# Mutating a nanobody against a TetR/AcrR family regulator

An aspartate on a target helix, hydrogen-bonded to the backbone of the nanobody's CDR2 loop, distinguished this site. The target was a TetR/AcrR family transcriptional regulator from Acetobacteraceae. All structures and binding outcomes described here were computed, and none was measured.

Target sequence: MTGATSSDAIISAFWRVLADRGWHGVTMRGIAAEAGIPLAELRRSFDGPQAILAAHGRTVDAAVLEGTVDDPSASARDRLFDVLMRRLDALQPDRAGVVRLMHDLPTAPLLALQLSTQMLPSMAWMLEAAGLDATGPSGLLRAKGLGTVWLAGLRAWEKDESADLSATMAALDRALDRADRIARMFGFAPREPAAASAGHTSPIETLDESGAAADPV

Starting nanobody: QWQLVESGGGLVQAGGSLRLSCTASGFLLSRYVTGWYRQTAGNEREWVAFIGFAGTPEYADSVKGRFTISRDNAKNTVYLQMNSLKPEDTAVYYCAAPRWNLDPDERGFKTYWGQGTPVTVSS

Computed backbone of the complex, before any changes:
Amino acid sequence: MTGATSSDAIISAFWRVLADRGWHGVTMRGIAAEAGIPLAELRRSFDGPQAILAAHGRTVDAAVLEGTVDDPSASARDRLFDVLMRRLDALQPDRAGVVRLMHDLPTAPLLALQLSTQMLPSMAWMLEAAGLDATGPSGLLRAKGLGTVWLAGLRAWEKDESADLSATMAALDRALDRADRIARMFGFAPREPAAASAGHTSPIETLDESGAAADPV
Amino acid sequence: QWQLVESGGGLVQAGGSLRLSCTASGFLLSRYVTGWYRQTAGNEREWVAFIGFAGTPEYADSVKGRFTISRDNAKNTVYLQMNSLKPEDTAVYYCAAPRWNLDPDERGFKTYWGQGTPVTVSS
């Protein structure tokens, strides 16, 4: 039995139990029963329900990274939109559990704290997935800004039962607009790699209208 | 110039199977919610199955358990495996790539369509 298969089955069982019983009804015994494994086997993989939730977050981030497509013609905004929509899509298999968790958060302050501390590293990874700078103090501010976009998208996603997620997409677009305006005002706008920005220079094209500057180096 | 090209439609007996393919050129299907609609004579197009940005499938209730959508990113192709076909599945099947367009001049929901591939399920 591979570790990936076992871990995925346990995570799925965790979400099914949560969907049925709520966060406060989740127990390791209940998860083991749902996954069809001995409690001892579950203990070897995870310390508790909070560890399973953290592992799910990492698998979601990994799935987003694996689906990353290098498209230097796509704008930073397009890439961030794609990355966050991919992250929401990775949550879709466990939607019932995730929505129930969100409903229970007001009565689970330690869980809310855990999710808050995990969001910043995840958003830094989402910047990496988009091919954007996540380093230094400016990278931290970009990740925090992206976190506000993520939360807006997640709230819209919670209510969006459509197959195409059109309301979610609209909400992400609006949130990206707001975050971009704030980031530009304070100098923390997403920074593209030099290779991507090099493809947008047009001065050579205007000089080549004459045909005399075919080799302008 | 981008386009979507469907293939795999045809005539099949009730209870049979077909596999539809839709290949994109000019853009990457992995950057779109992609899937299938169908249209019967005299009716509006109805969605059948979609595959999301990370590959998560969604199905209309009428096809759940019988149809399977998948995507091959290397071939830029989305597939619809249709099993246990019924006469009511008879339709023209359209590949679709709906997406929210972020361009300020064209902001909003925009769907790219294929030309359609007819499927007939005989009783």

Residues are numbered sequentially along each chain, not by an antibody scheme. The aspartate was target D89, and the binder's CDR1 and CDR3 met further acidic residues, including target D82 and D173. Each variant was made from the working design, the best one up to that point.

## 1. F53M

Binder F53, in CDR2, lay against target D82, M85, R86 and M169, with its backbone hydrogen-bonded to D89. Predicted affinity decreased with methionine. The variant could not be placed reliably, but a flexible chain probably filled this partly hydrophobic surface less well than a flat ring.

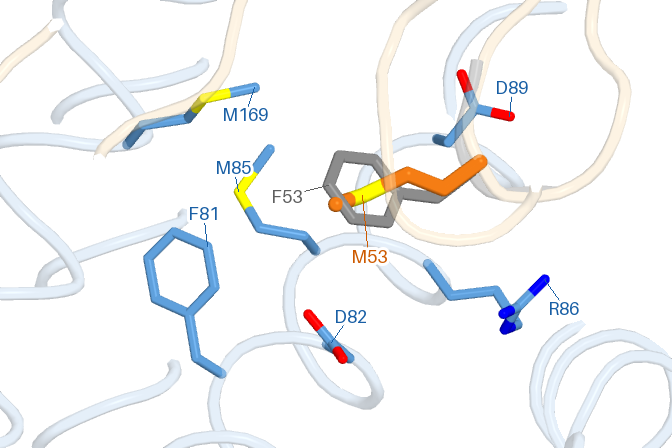
F53M is shown with the old side chain in gray, the new one in orange, and target residues including M85, R86 and M169 in blue. Only one of the repeated predictions is pictured each time, with dashes for its possible hydrogen bonds; only those that persist from model to model count as bonds in the text.

## 2. A54N

Asparagine replaced binder A54, a CDR2 residue that touched target R86, D89 and A90. The mutation was computed to be unfavorable. N54 kept the backbone hydrogen bond to D89 but exchanged A90 for target A63, suggesting that the larger side chain fitted awkwardly.

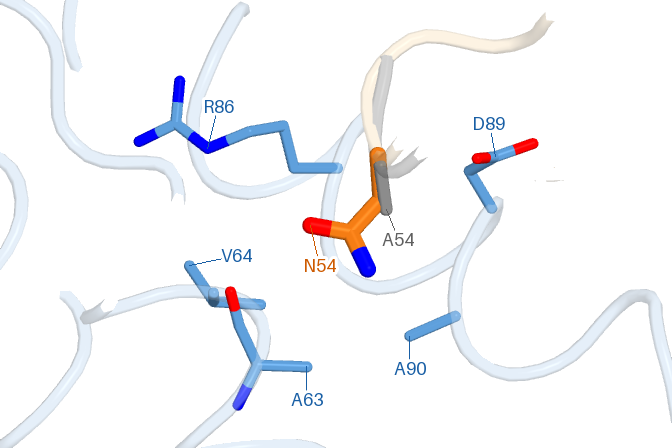
A54N is shown with target A63, R86, D89 and A90.

## 3. T56K

In CDR2, binder T56 hydrogen-bonded to target D89 through both backbone and side chain, and rested against Q92 and P93. Lysine was predicted to impair binding severely. No dependable pose emerged, although losing the threonine hydroxyl was a plausible cause. An opposite charge was apparently no substitute.

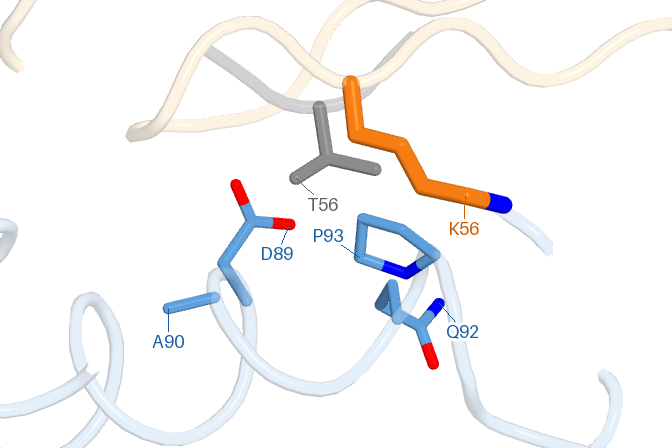
T56K is shown with target D89, Q92 and P93.

## 4. F109L

Binder F109, in CDR3, contacted target D164 and S166. With leucine, predicted affinity increased greatly, and this variant became the working design. L109 only grazed target D164, S166 and M169, while binder F50 gained contact with D164. The smaller side chain may have let neighboring residues settle closer to the target.

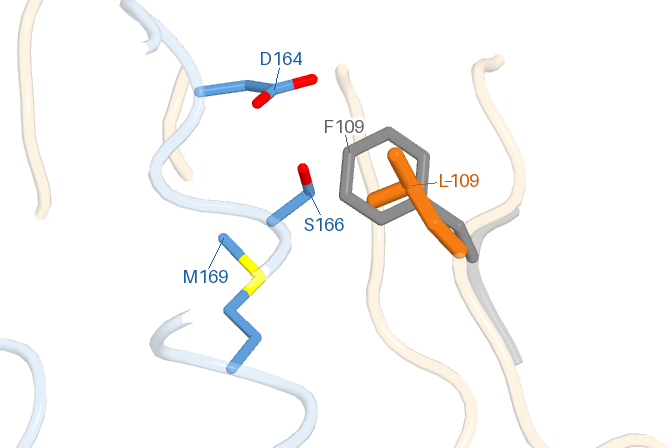
F109L is shown with target D164, S166 and M169.

## 5. N101G

The CDR3 residue N101 made only marginal contact with target D173 and D215. Glycine was computed to be unfavorable. G101 still brushed D173, so the contacts explained little, though added flexibility may have loosened the loop.

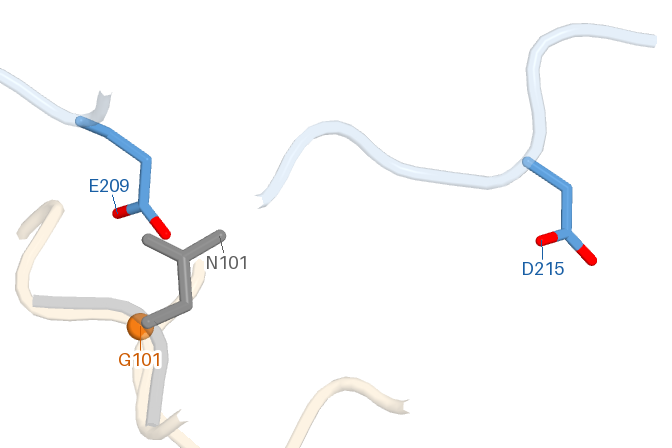
N101G is shown with target E209 and D215.

## 6. D105P

Proline was introduced at binder D105, a CDR3 position with no persistent target contact. Predicted affinity decreased. P105 also stayed clear of the target, but binder R107 lost its packing against target D173. Proline's restricted backbone may have altered how the loop presented that arginine.

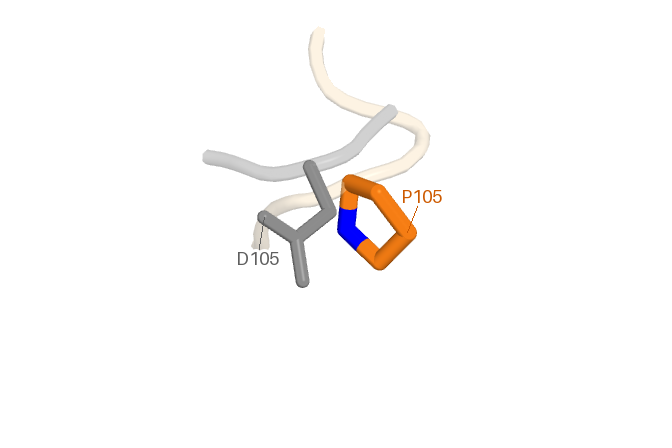
D105P is shown, with no target residue near enough to draw.

## 7. F53D

In the working design, binder F53 sat against target M85, R86 and M169. Aspartate there was computed to be strongly unfavorable. No reliable complex was obtained. The mutation probably removed nonpolar packing while bringing a negative charge near target D82 and D89.

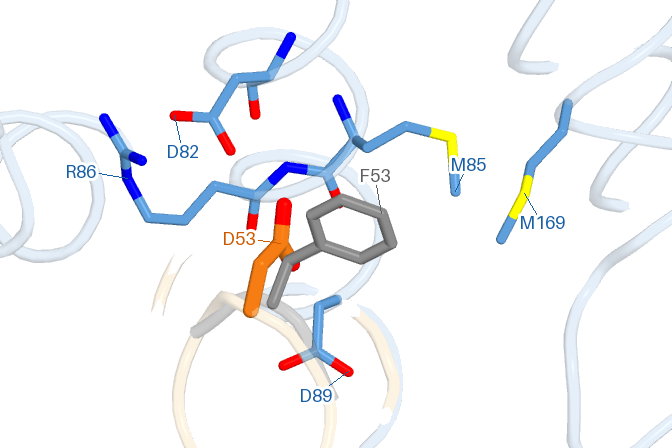
The F53D variant is overlaid on the earlier design's pose, with target D82, M85, R86, D89 and M169.

## 8. G55H

Binder G55, in CDR2, formed a backbone hydrogen bond to target D89. Predicted affinity decreased sharply with histidine. The nanobody shifted, and H55 scarcely reached D89. The turn likely depended on glycine's small size or on backbone angles that other residues adopt poorly.

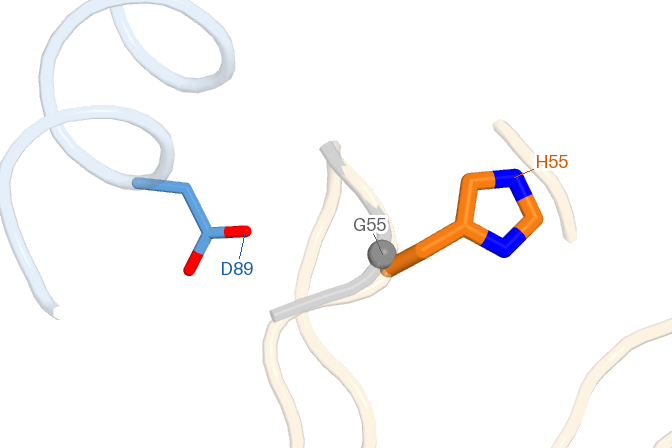
G55H is shown with target D89.

## 9. F53A

Alanine removed the ring with which binder F53 contacted target M85, R86 and M169. This was predicted to impair binding greatly. The variant had no trustworthy pose. Because alanine added no charge, the result suggested that losing the ring's packing was costly in itself.

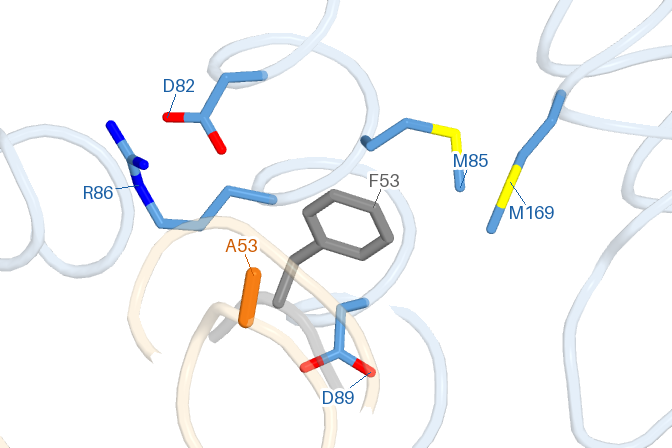
The F53A variant is overlaid on the earlier design's pose, with target M85, R86 and M169.

## 10. T111I

Binder T111, late in CDR3, had no lasting contact with the target. Isoleucine was computed to be unfavorable. I111 likewise made none, although binder V33 gained contact with target D164. These contacts did not account for the outcome.

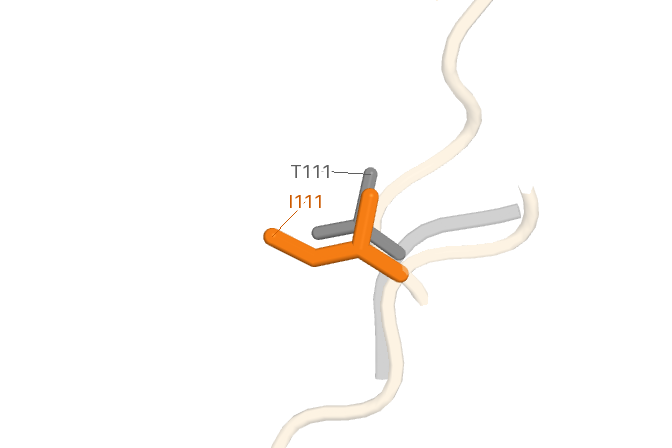
T111I is shown, with no target residue within drawing range.

## 11. E106V

Valine replaced binder E106, another CDR3 residue that did not consistently engage the target. Predicted affinity decreased. V106 found no steady partner either, yet the pose moved. A change in loop shape was possible, but the cause remained unclear.

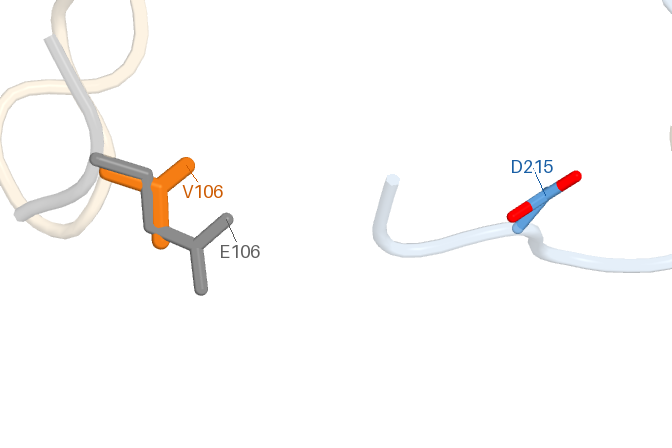
E106V is shown with target D215.

## 12. E58T

Binder E58, in CDR2, lightly touched target Q92. Threonine was predicted to improve binding, and E58T joined F109L in the working design. T58 had no regular target contact, so no new interaction explained the gain. Removing a negative charge may have eased repulsion from the acidic site.

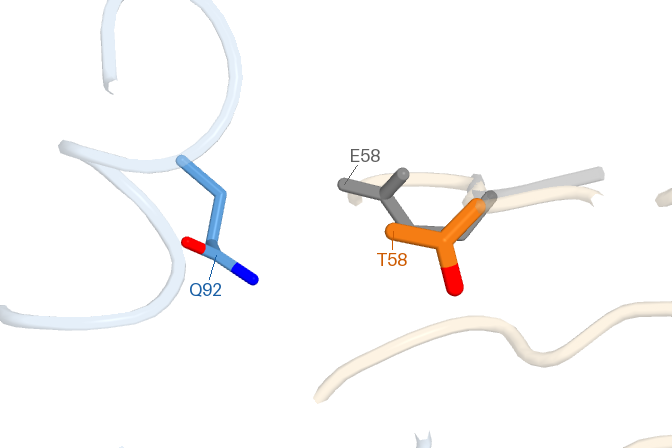
E58T is shown with target Q92.

## 13. A54N

A54N was tested again, now on the E58T/F109L background, where binder A54 still touched target R86, D89 and A90. Predicted affinity again decreased. N54 retained R86 and D89 but lost A90, while binder R31 gained packing against target D71. The repeat supported the inference that room at position 54 was limited.

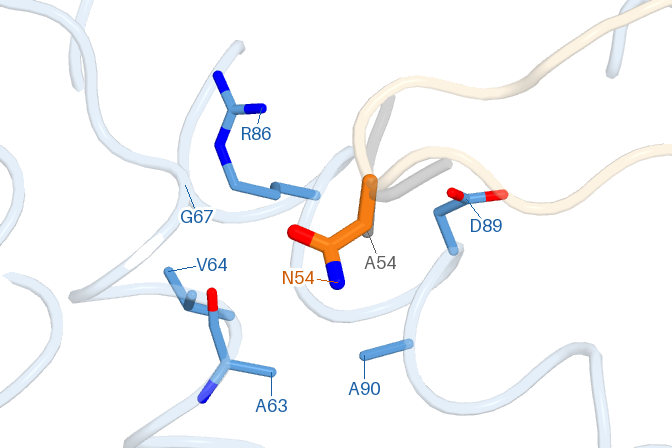
A54N is shown with target A63, G67, R86, D89 and A90.

## 14. F53K

Lysine took the place of binder F53, whose ring lay on target M85, R86 and M169. The mutation was computed to be highly unfavorable. In a shifted pose, K53 made no sustained contact, binder R31 lost its salt bridge to target D82, and binder A54 left target R86. Even within an acidic site, this position appeared to need nonpolar bulk.

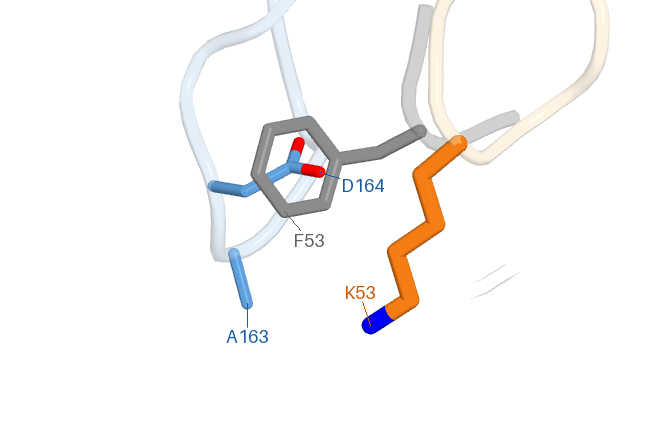
F53K is shown with the old binder overlaid on the new pose, alongside target A163 and D164.

## 15. A54K

Binder A54, seated against target R86, D89 and A90, was changed to lysine. A large decrease in predicted affinity followed. K54 contacted target A63 and A90, the nanobody moved, and binder positions 54 and 55 lost their backbone hydrogen bonds to D89. Binder F53 slid from target M85 and M169 onto D89, and binder R31 picked up target V69. As with asparagine, size was the likely problem, here enough to displace the loop.

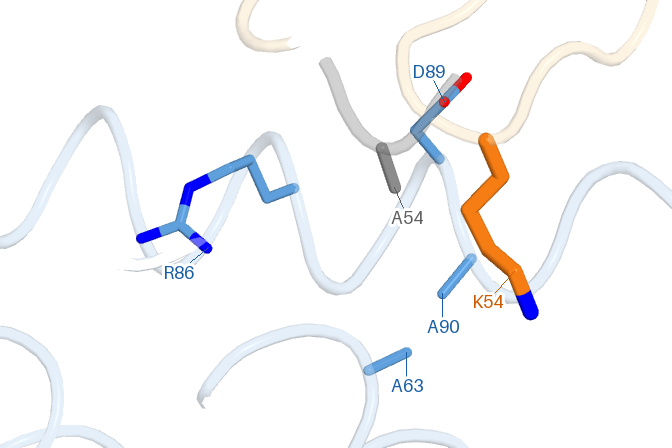
A54K is shown with target A63, R86, D89 and A90.

## 16. P98K

Binder P98, near the start of CDR3, rested against target D164. Lysine was computed to be favorable and was retained. K98 kept that contact and added a salt bridge to D164. Binder F53 and R99 gained contact with target F81, and R99 formed a salt bridge to target D78. Charge pairing probably contributed, and releasing the proline constraint may also have helped.

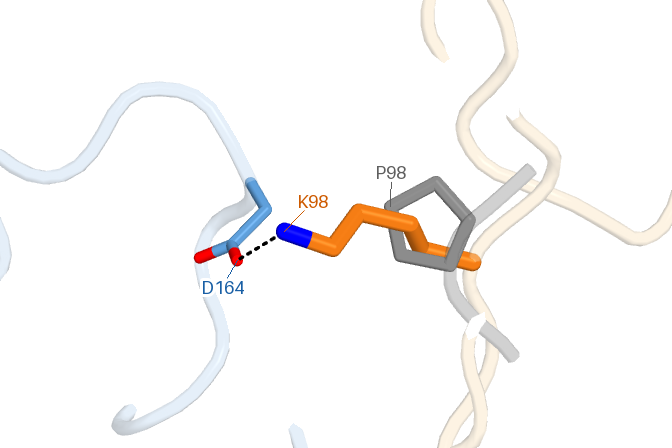
P98K is shown with target D164.

## The final design and what the predictions favor

The best design was E58T/P98K/F109L, with a predicted affinity far above that of the starting nanobody and a confidently modelled interface.

Final sequence: QWQLVESGGGLVQAGGSLRLSCTASGFLLSRYVTGWYRQTAGNEREWVAFIGFAGTPTYADSVKGRFTISRDNAKNTVYLQMNSLKPEDTAVYYCAAKRWNLDPDERGLKTYWGQGTPVTVSS

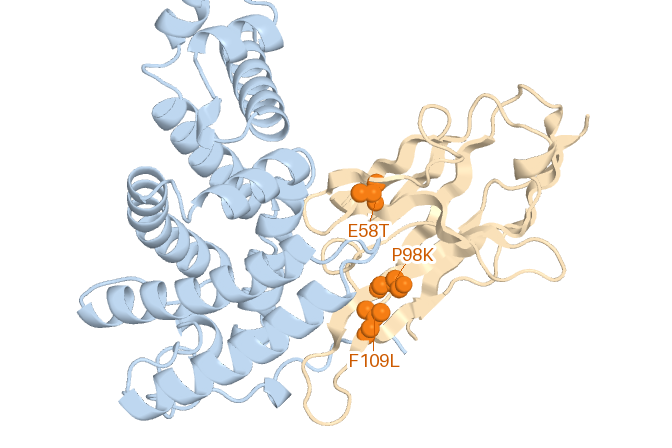
The final complex is shown with the target in pale blue, the binder in pale orange, and the E58T/P98K/F109L side chains as orange spheres.

The predictions favored an intact CDR2 turn around target D89. This meant aromatic F53 against target F81, M85, R86 and M169, small residues at A54 and G55, and a hydrogen-bonding threonine at 56. Every mutation tried there lowered predicted affinity.

Around that core, the modelled interface paired binder cations with target aspartates: R31 with D71 and D82, K98 with D164, R99 with D78 and D82, and R107 with D173. Binder W100 and L102 added packing around target F81, as did W47 and F50 at target A163. Of these positions, only 98 was tested directly. The predictions also preferred leucine to phenylalanine at binder 109, and threonine to glutamate at 58.

They disfavored charge or loss of the ring at binder 53, added bulk at 54 to 56, and the CDR3 mutations tried at 101, 105, 106 and 111, despite little target contact there. Added positive charge was favored where it reached an aspartate without disturbing the CDR2 turn.